# Side-chain swaps in a minibinder against a DUF3276 family protein

The target was a DUF3276 family protein from Bacteroidota.

Target sequence: MTDDKGIASIKVAAGKRTYFIDAKKTKEGATYLKLSESKRLDNGEYERHQIMIFEEDINNIVEALRKILPHFKTYKKPETKSKMEQIKEKFSNAYKPWTEEDDLKLTELFCEGKKAKELSEIFQRNVGAINSRIEKLELK

Starting binder: SERERLLIKFLKESKDILESLKGIPEVDIGFNILEELGEKFNISKEVVDDFMLILLEYFQGEIEREEAIEQFIGVIKTELQ

Structure prediction before any mutation:
């Protein structure tokens, strides 16, 4: 236990209690979740509890929590669209190589004085891709 | 300026993701790291999302590491203008 490697740790302060959510790895290489509570008692001492949930059980535990959480009035369901899906939808041309026609249009609009954020919207590419292409075409 | 210094630190630590993580199975780890760095260095949501898109393209094999770095730099340059 004390020799286990910490991978990640999240602390949740809740007044007299503090919760710790840790991902750890045993010396044998098994990954587990450690859920800890430290509660300050009226006499100044601390009461501590912990539960370890090993990797093979994580999916089952998460599913059980999903079924229980709706009974809490303050629980807010996460968005249904994943972060990856949200990011993929941002620019329609993000994956596409630059064509010669695109380069000519970029050059024309850049010379007209359009800025990177405006060009990003026109070409549907992130502003980093716009600036990278401008540099590669040696526009100034 | 303090804002410029924080943006440069964000860029430097974001580049480390490209060297330490491998591909689509680790994309959520990369996104979580970028969100944490954004909070740490007070980076706008728009910039963090742009970095996430670049990272995703790199993990998908659509762009190489050097192009991903150039695009990260391009986002920062826009923020400094």
């Amino acid at each position: 236990m004390t020799d286990d490697k910490g991978i990640a740790s999240i602390k949740v302060a809740a007044g007299k209690r503090t919760y710790f959510i840790d991902a750890k790895k045993t010396k044998e290489g098994a990954t587990y979740l450690k859920l800890s509570e430290s509660k300050r008692l009226d006499n100044g001492e601390y009461e501590r509890h912990q539960i370890m949930i090993f990797e093979e059980d994580i999916n089952n535990i998460v599913e059980a929590l999903r079924k229980i959480l709706p009974h809490f009035k303050t629980y807010k369901k996460p968005e249904t669209k994943s972060k990856m899906e949200q990011i993929k939808e941002k620019f329609s041309n993000a994956y596409k190589p630059w064509t010669e026609e695109d380069d000519l249009k970029l050059t024309e609009l850049f010379c007209e004085g359009k800025k990177a954020k405006e060009l990003s919207e026109i070409f549907q590419r992130n502003v980093g891709a716009i600036n990278s292409r401008i540099e590669k075409l040696e526009l100034k | 300026s303090e804002r410029e210094r924080l943006l440069i630190k964000f860029l430097k630590e974001s580049k480390d993701i490209l060297e330490s993580l491998k591909g689509i199975p680790e994309v959520d780890i990369g996104f979580n790291i970028l969100e944490e760095l954004g909070e740490k260095f007070n980076i706008s949501k728009e910039v963090v999302d742009d970095f996430m898109l670049i990272l995703l393209e790199y993990f998908q094999g659509e762009i190489e590491r050097e192009e991903a770095i150039e695009q990260f730099i391009g986002v920062i340059k826009t923020e400094l203008q």

All structures and outcomes below came from computed models of the interface, and none was measured.

## Asp28Glu and Asp50Asn

The Asp28Glu/Asp50Asn variant was predicted to associate less readily than the starting design, which remained the template. Binder Asp28 had no stable contact, whereas Asp50 formed a salt bridge with target Lys90 that neutral asparagine cannot make. The variant could not be placed reliably, leaving the cause uncertain.

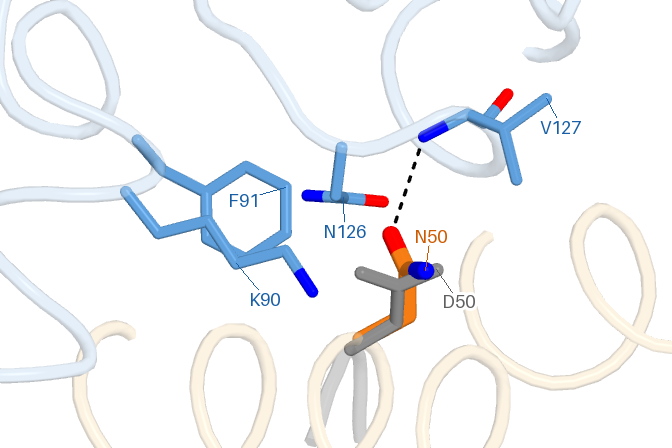
Asp50Asn near target Lys90, Phe91, Asn126 and Val127, with the old side chain gray, the new one orange and target residues blue. Dashes in these pictures mark polar contacts in a single prediction; the description keeps to bonds found in a majority of the models.

## Glu35Asp, Glu62Phe and Glu67Gly

Following Glu35Asp, Glu62Phe and Glu67Gly, modelled binding was worse. In the template, Glu35 grazed target Lys83, loop residue Glu62 lay against target Tyr95, and Glu67 hydrogen-bonded to target Ser132 while pairing with Lys136. Glycine supports neither bond and tends to destabilize helices, a plausible cost, although no dependable pose emerged.

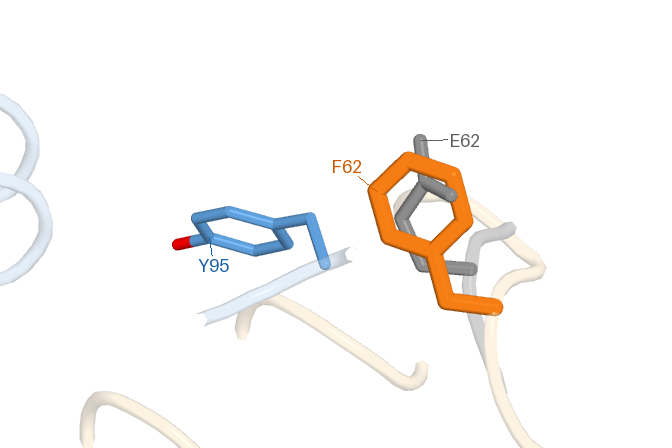
Glu62Phe beside target Tyr95.

## Val27Ala, Glu67Lys and Lys77Leu

The Val27Ala/Glu67Lys/Lys77Leu variant looked like a step backward in the predictions. Binder Val27 only brushed target Met84, but Glu67 and Lys77 in helix 4 formed salt bridges with target Lys136 and Glu135, respectively. Reversing one charge and removing the other probably spoiled that match, though the variant's placement was uncertain.

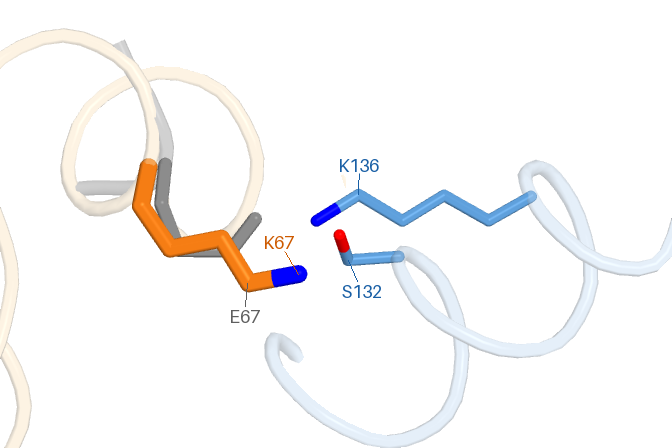
Glu67Lys near target Ser132 and Lys136, with the variant laid onto the earlier design's pose.

## Ile8Lys, Asp50Asn and Leu53Ser

With Ile8Lys, Asp50Asn and Leu53Ser, predicted association was far stronger, and this variant became the template. Binder position 8 made no lasting contact in either form. In helix 3, Ser53 kept leucine's contacts with target Phe91 and Asn126 but gave up Ile87 and Ala94. Asn50 left target Lys90 to settle against Phe91, Asn126 and Val127, hydrogen-bonding to the Val127 backbone.

Binder Asp49 now paired with target Lys90, and binder Glu57 gained a hydrogen bond to target Asn126. Since Asp50Asn had not helped alongside Asp28Glu, the smaller, polar serine may have allowed this arrangement, but no swap was tested alone.

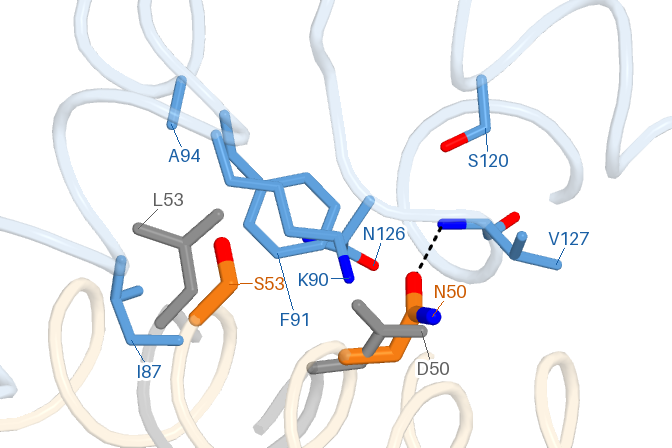
Leu53Ser and Asp50Asn among target Ile87, Lys90, Phe91, Ala94, Ser120, Asn126 and Val127.

## Ser53Gln and Gly74Ser

After Ser53Gln and Gly74Ser, the target was expected to be bound about as well as by the template, which was retained. Gln53 additionally reached target Ile87, and Ser74 hydrogen-bonded to target Asn131, as the glycine backbone had. Binder Gln71 gained a hydrogen bond to target Asn126, while binder Glu57 and Glu67 lost theirs to target Asn126 and Ser132. Gains and losses apparently cancelled.

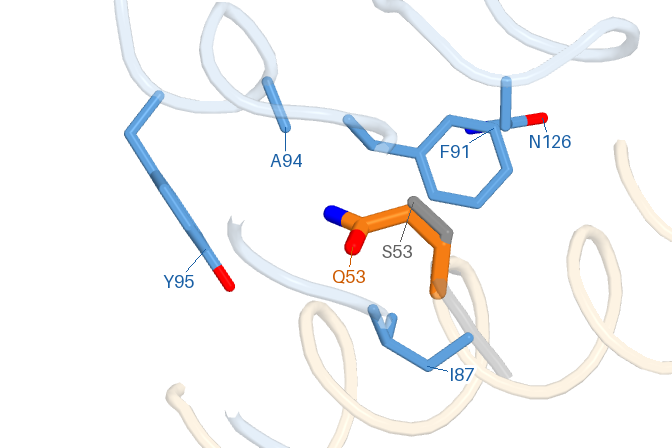
Ser53Gln with target Ile87, Phe91, Ala94, Tyr95 and Asn126.

## Glu62Gln and Glu70Lys

The Glu62Gln/Glu70Lys variant looked like an improvement in the models and became the template. Gln62 rested on target Tyr95 just as glutamate had. Binder Glu70, originally paired with target Lys136, no longer had a stable partner, whereas Lys70 formed a salt bridge with target Glu135. That charge pair was the likelier source of the gain, though the swaps were not separated.

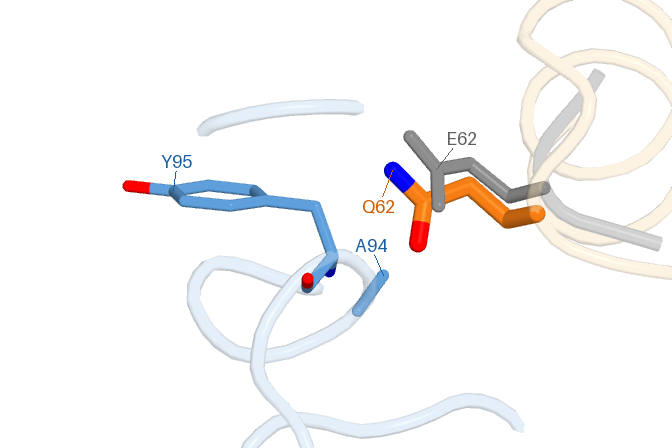
Glu62Gln beside target Ala94 and Tyr95.

## Lys45Tyr and Gln62His

The Lys45Tyr/Gln62His variant was predicted to associate about as readily as the template and was not adopted. Tyr45 removed a positive charge near target Lys83 but found no partner, and His62 preserved the contact with target Tyr95. Any relief of repulsion may have been offset by the lost salt bridge between binder Glu46 and target Lys90.

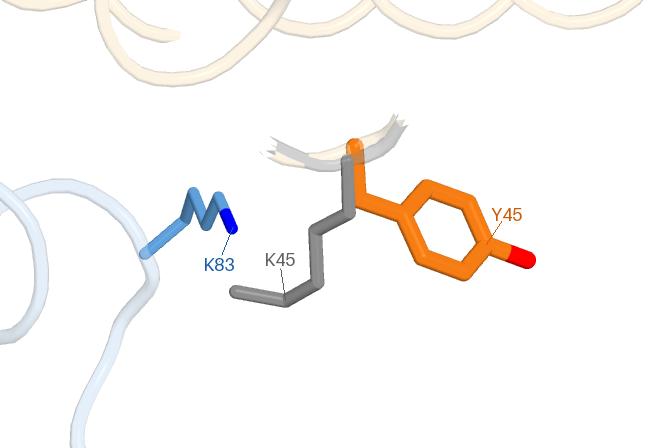
Lys45Tyr near target Lys83.

## Phe31Asn, Ser53Pro and Val75His

Following Phe31Asn, Ser53Pro and Val75His, computed binding was far worse. Binder Phe31 in helix 2 had covered target Lys83, Met84 and Ile87, and binder Val75 had met target Val127. Both nonpolar side chains became polar, while proline probably distorted helix 3 where it faced target Phe91 and Asn126. No trustworthy complex was obtained to distinguish these effects.

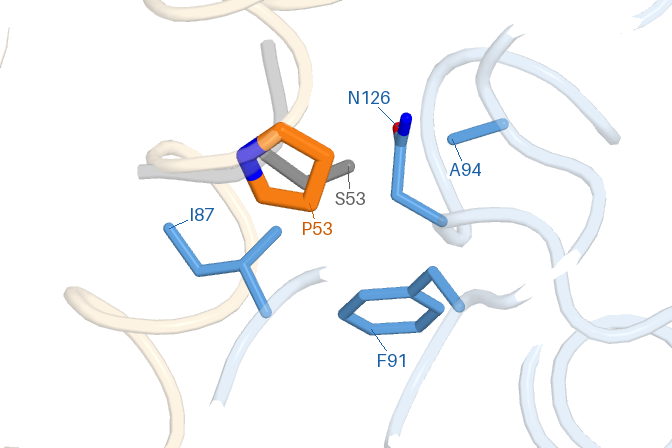
Ser53Pro near target Ile87, Phe91, Ala94 and Asn126.

## Asn50Gln and Glu67Lys

The Asn50Gln/Glu67Lys variant was a predicted setback. Gln50 retained asparagine's contacts, including the hydrogen bond to the target Val127 backbone. Lys67, however, lost both the hydrogen bond to target Ser132 and the salt bridge with Lys136, and binder Ser53 slipped off target Asn126. The charge reversal seemed the more probable cause.

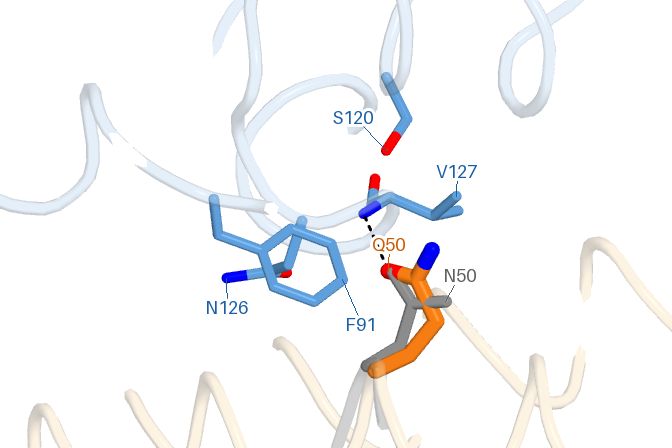
Asn50Gln with target Phe91, Ser120, Asn126 and Val127.

## Val75Tyr and Glu79Trp

With Val75Tyr and Glu79Trp, modelled association was far weaker. Tyr75 still touched target Val127, but Trp79 gave up the salt bridge with target Lys117 and made no lasting contact. Binder Glu46 switched from target Lys90 to Lys117, and binder Ile54 left target Asn126. The bulky rings may have shifted the interface, and new contacts elsewhere, including a hydrogen bond from binder Ser53 to target Asn126, did not compensate.

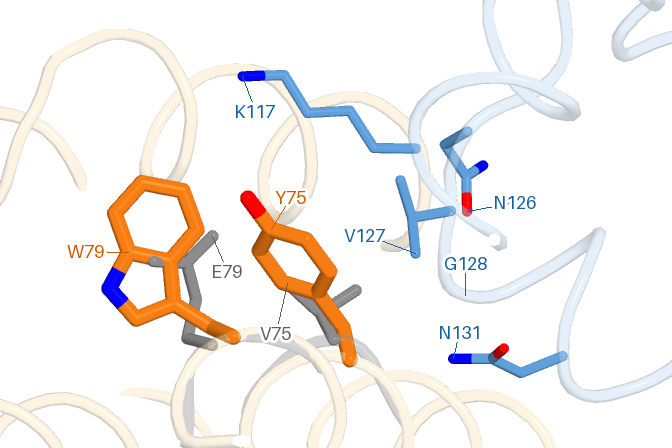
Val75Tyr and Glu79Trp near target Lys117, Asn126, Val127, Gly128 and Asn131.

## Asn50Asp and Glu57Asp

After Asn50Asp and Glu57Asp, predicted binding was about the same, and the template stood. Asp50 lost target Phe91 but kept the hydrogen bond to the Val127 backbone. The shorter Asp57 only skimmed target Ala94, Tyr95 and Asn126, and binder Ser53 took over hydrogen bonding to Asn126. Asparagine therefore seemed dispensable at binder position 50 in this setting.

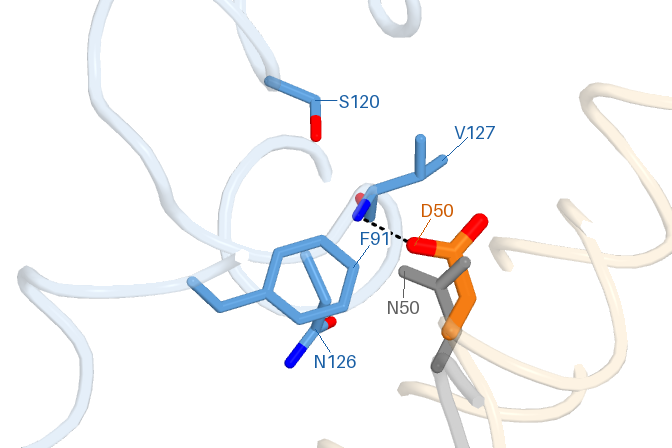
Asn50Asp with target Phe91, Ser120, Asn126 and Val127.

## Glu35Asn, Ser53Val and Lys70Gly

The Glu35Asn/Ser53Val/Lys70Gly variant looked like a large step backward in the models. Asn35 lost a marginal contact with target Lys83, Val53 added one with target Ile87, and Gly70 abolished the salt bridge with target Glu135. Binder Glu46, Glu57 and Val75 also lost their respective links to target Lys90, Asn126 and Val127. Both valine and glycine suit helices poorly, which may have contributed to the widespread losses.

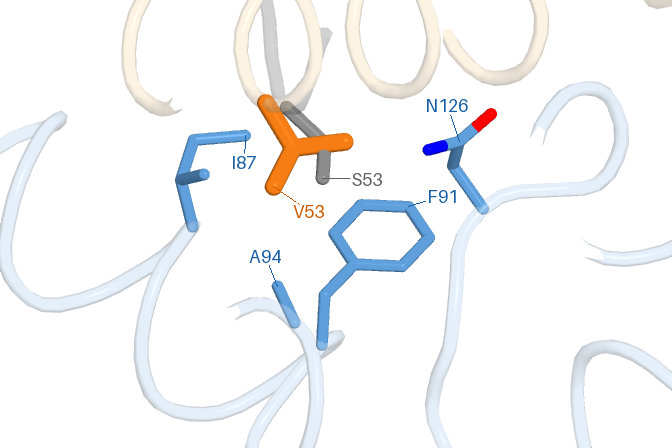
Ser53Val near target Ile87, Phe91, Ala94 and Asn126.

## Phe31Met and Glu79Ala

The Phe31Met/Glu79Ala variant was expected to associate less readily than the template. Met31 still covered target Lys83, Met84 and Ile87, but Ala79 could not pair with target Lys117. Binder Asp49 also lost its salt bridge with target Lys83, and binder Ser53 left target Asn126. Lost charge pairing offered a likely explanation, although flexible methionine may also have fitted less well than the ring.

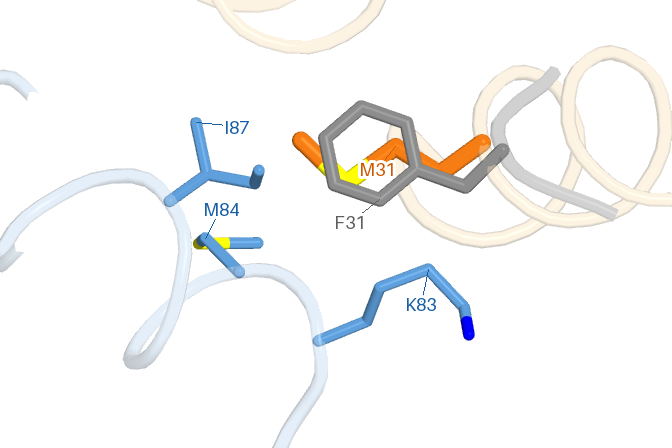
Phe31Met against target Lys83, Met84 and Ile87.

## Asn50Asp and Val75Ala

Following Asn50Asp and Val75Ala, the target was predicted to be bound less well. Ala75 only grazed target Val127, Gly128 and Asn131. Asp50 lost both target Phe91 and the Val127 backbone hydrogen bond, although binder Ser53 gained a bond to target Asn126. Because Asp50 had been tolerated alongside Glu57Asp, trimming the valine probably loosened the fit around target Val127.

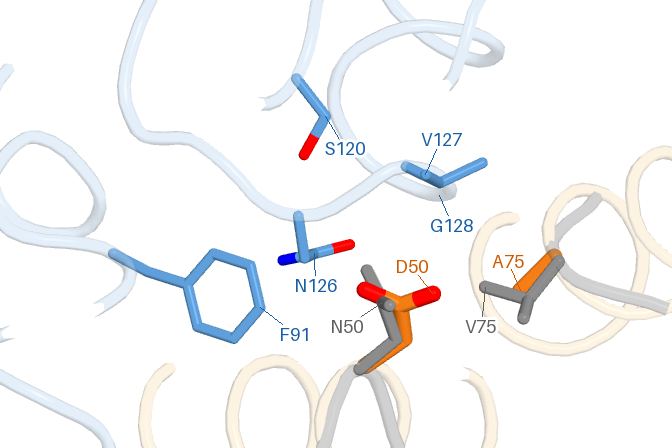
Asn50Asp and Val75Ala with target Phe91, Ser120, Asn126, Val127 and Gly128.

## Glu67Trp and Glu79Gln

The Glu67Trp/Glu79Gln variant looked worse in the predictions. Trp67 leaned on target Ser132 without the former hydrogen bond or the salt bridge to Lys136, and Gln79 no longer engaged target Lys117. Binder Ser53 again left target Asn126. Neither bulk nor a similarly shaped neutral side chain appeared to replace a negative charge here.

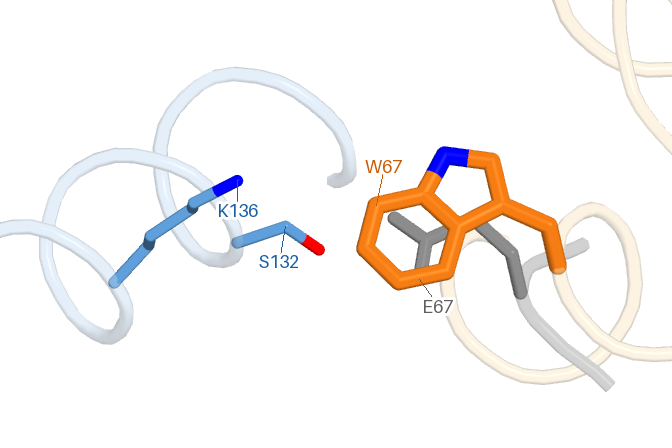
Glu67Trp beside target Ser132 and Lys136.

## Ser53Arg and Gln62Tyr

With Ser53Arg and Gln62Tyr, computed association was far weaker. Binder Ser53 had sat against target Phe91 and Asn126, and binder Gln62 against target Tyr95. A long, positive arginine may have crowded this lysine-flanked site, but the complex was too uncertain to show that or to clear the tyrosine.

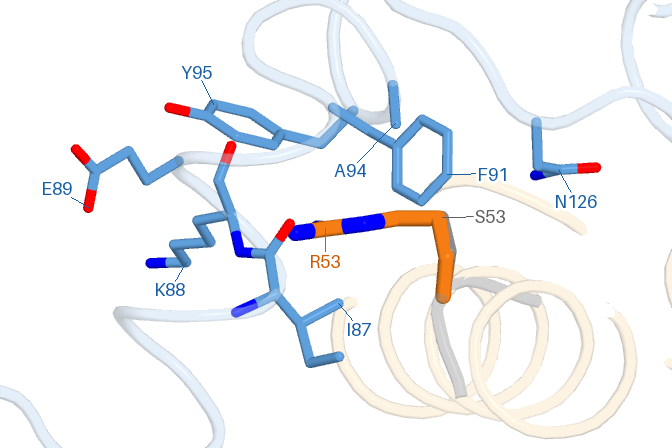
Ser53Arg near target Ile87, Lys88, Glu89, Phe91, Ala94, Tyr95 and Asn126.

## What the predictions favored

The best design carried Ile8Lys, Asp50Asn, Leu53Ser, Glu62Gln and Glu70Lys. It was predicted to bind far better than the starting design, with a confidently modelled interface.

Final binder: SERERLLKKFLKESKDILESLKGIPEVDIGFNILEELGEKFNISKEVVDNFMSILLEYFQGQIEREEAIKQFIGVIKTELQ

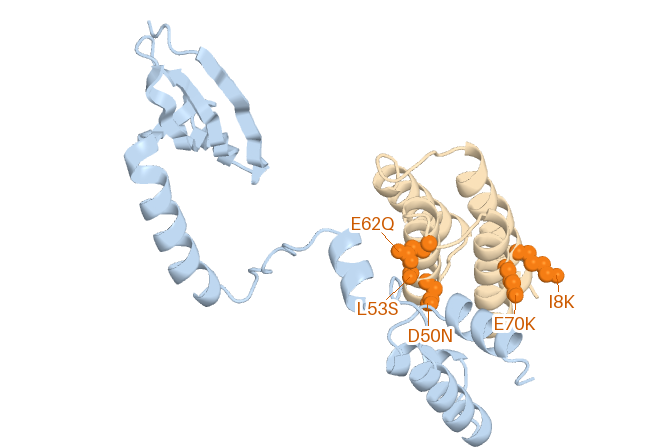
The final complex, with the target pale blue, the binder pale orange and side chains that differ from the start as orange spheres.

Because swaps always came in groups, preferences at single positions remained inferences. At the center, the predictions favored an uncharged polar residue at binder position 53, serine or glutamine, against target Phe91 and Asn126. Position 50 accepted asparagine or aspartate when it hydrogen-bonded to the target Val127 backbone. Nonpolar contact came from binder Phe31, Met52 and Leu56 along the target helix spanning Lys83 to Lys88, and from a medium-sized binder Val75 against target Val127.

Around these contacts, the models favored complementary charges: binder Glu46 and Asp49 for target Lys90, with Asp49 also serving Lys83; binder Glu67 for target Lys136; binder Glu79 for target Lys117; and binder Lys70 for target Glu135. The changes to avoid, on these predictions, were removing the acid at binder position 67 or 79, replacing Phe31 or Val75, putting proline, valine or arginine at 53, and introducing glycine at 67 or 70.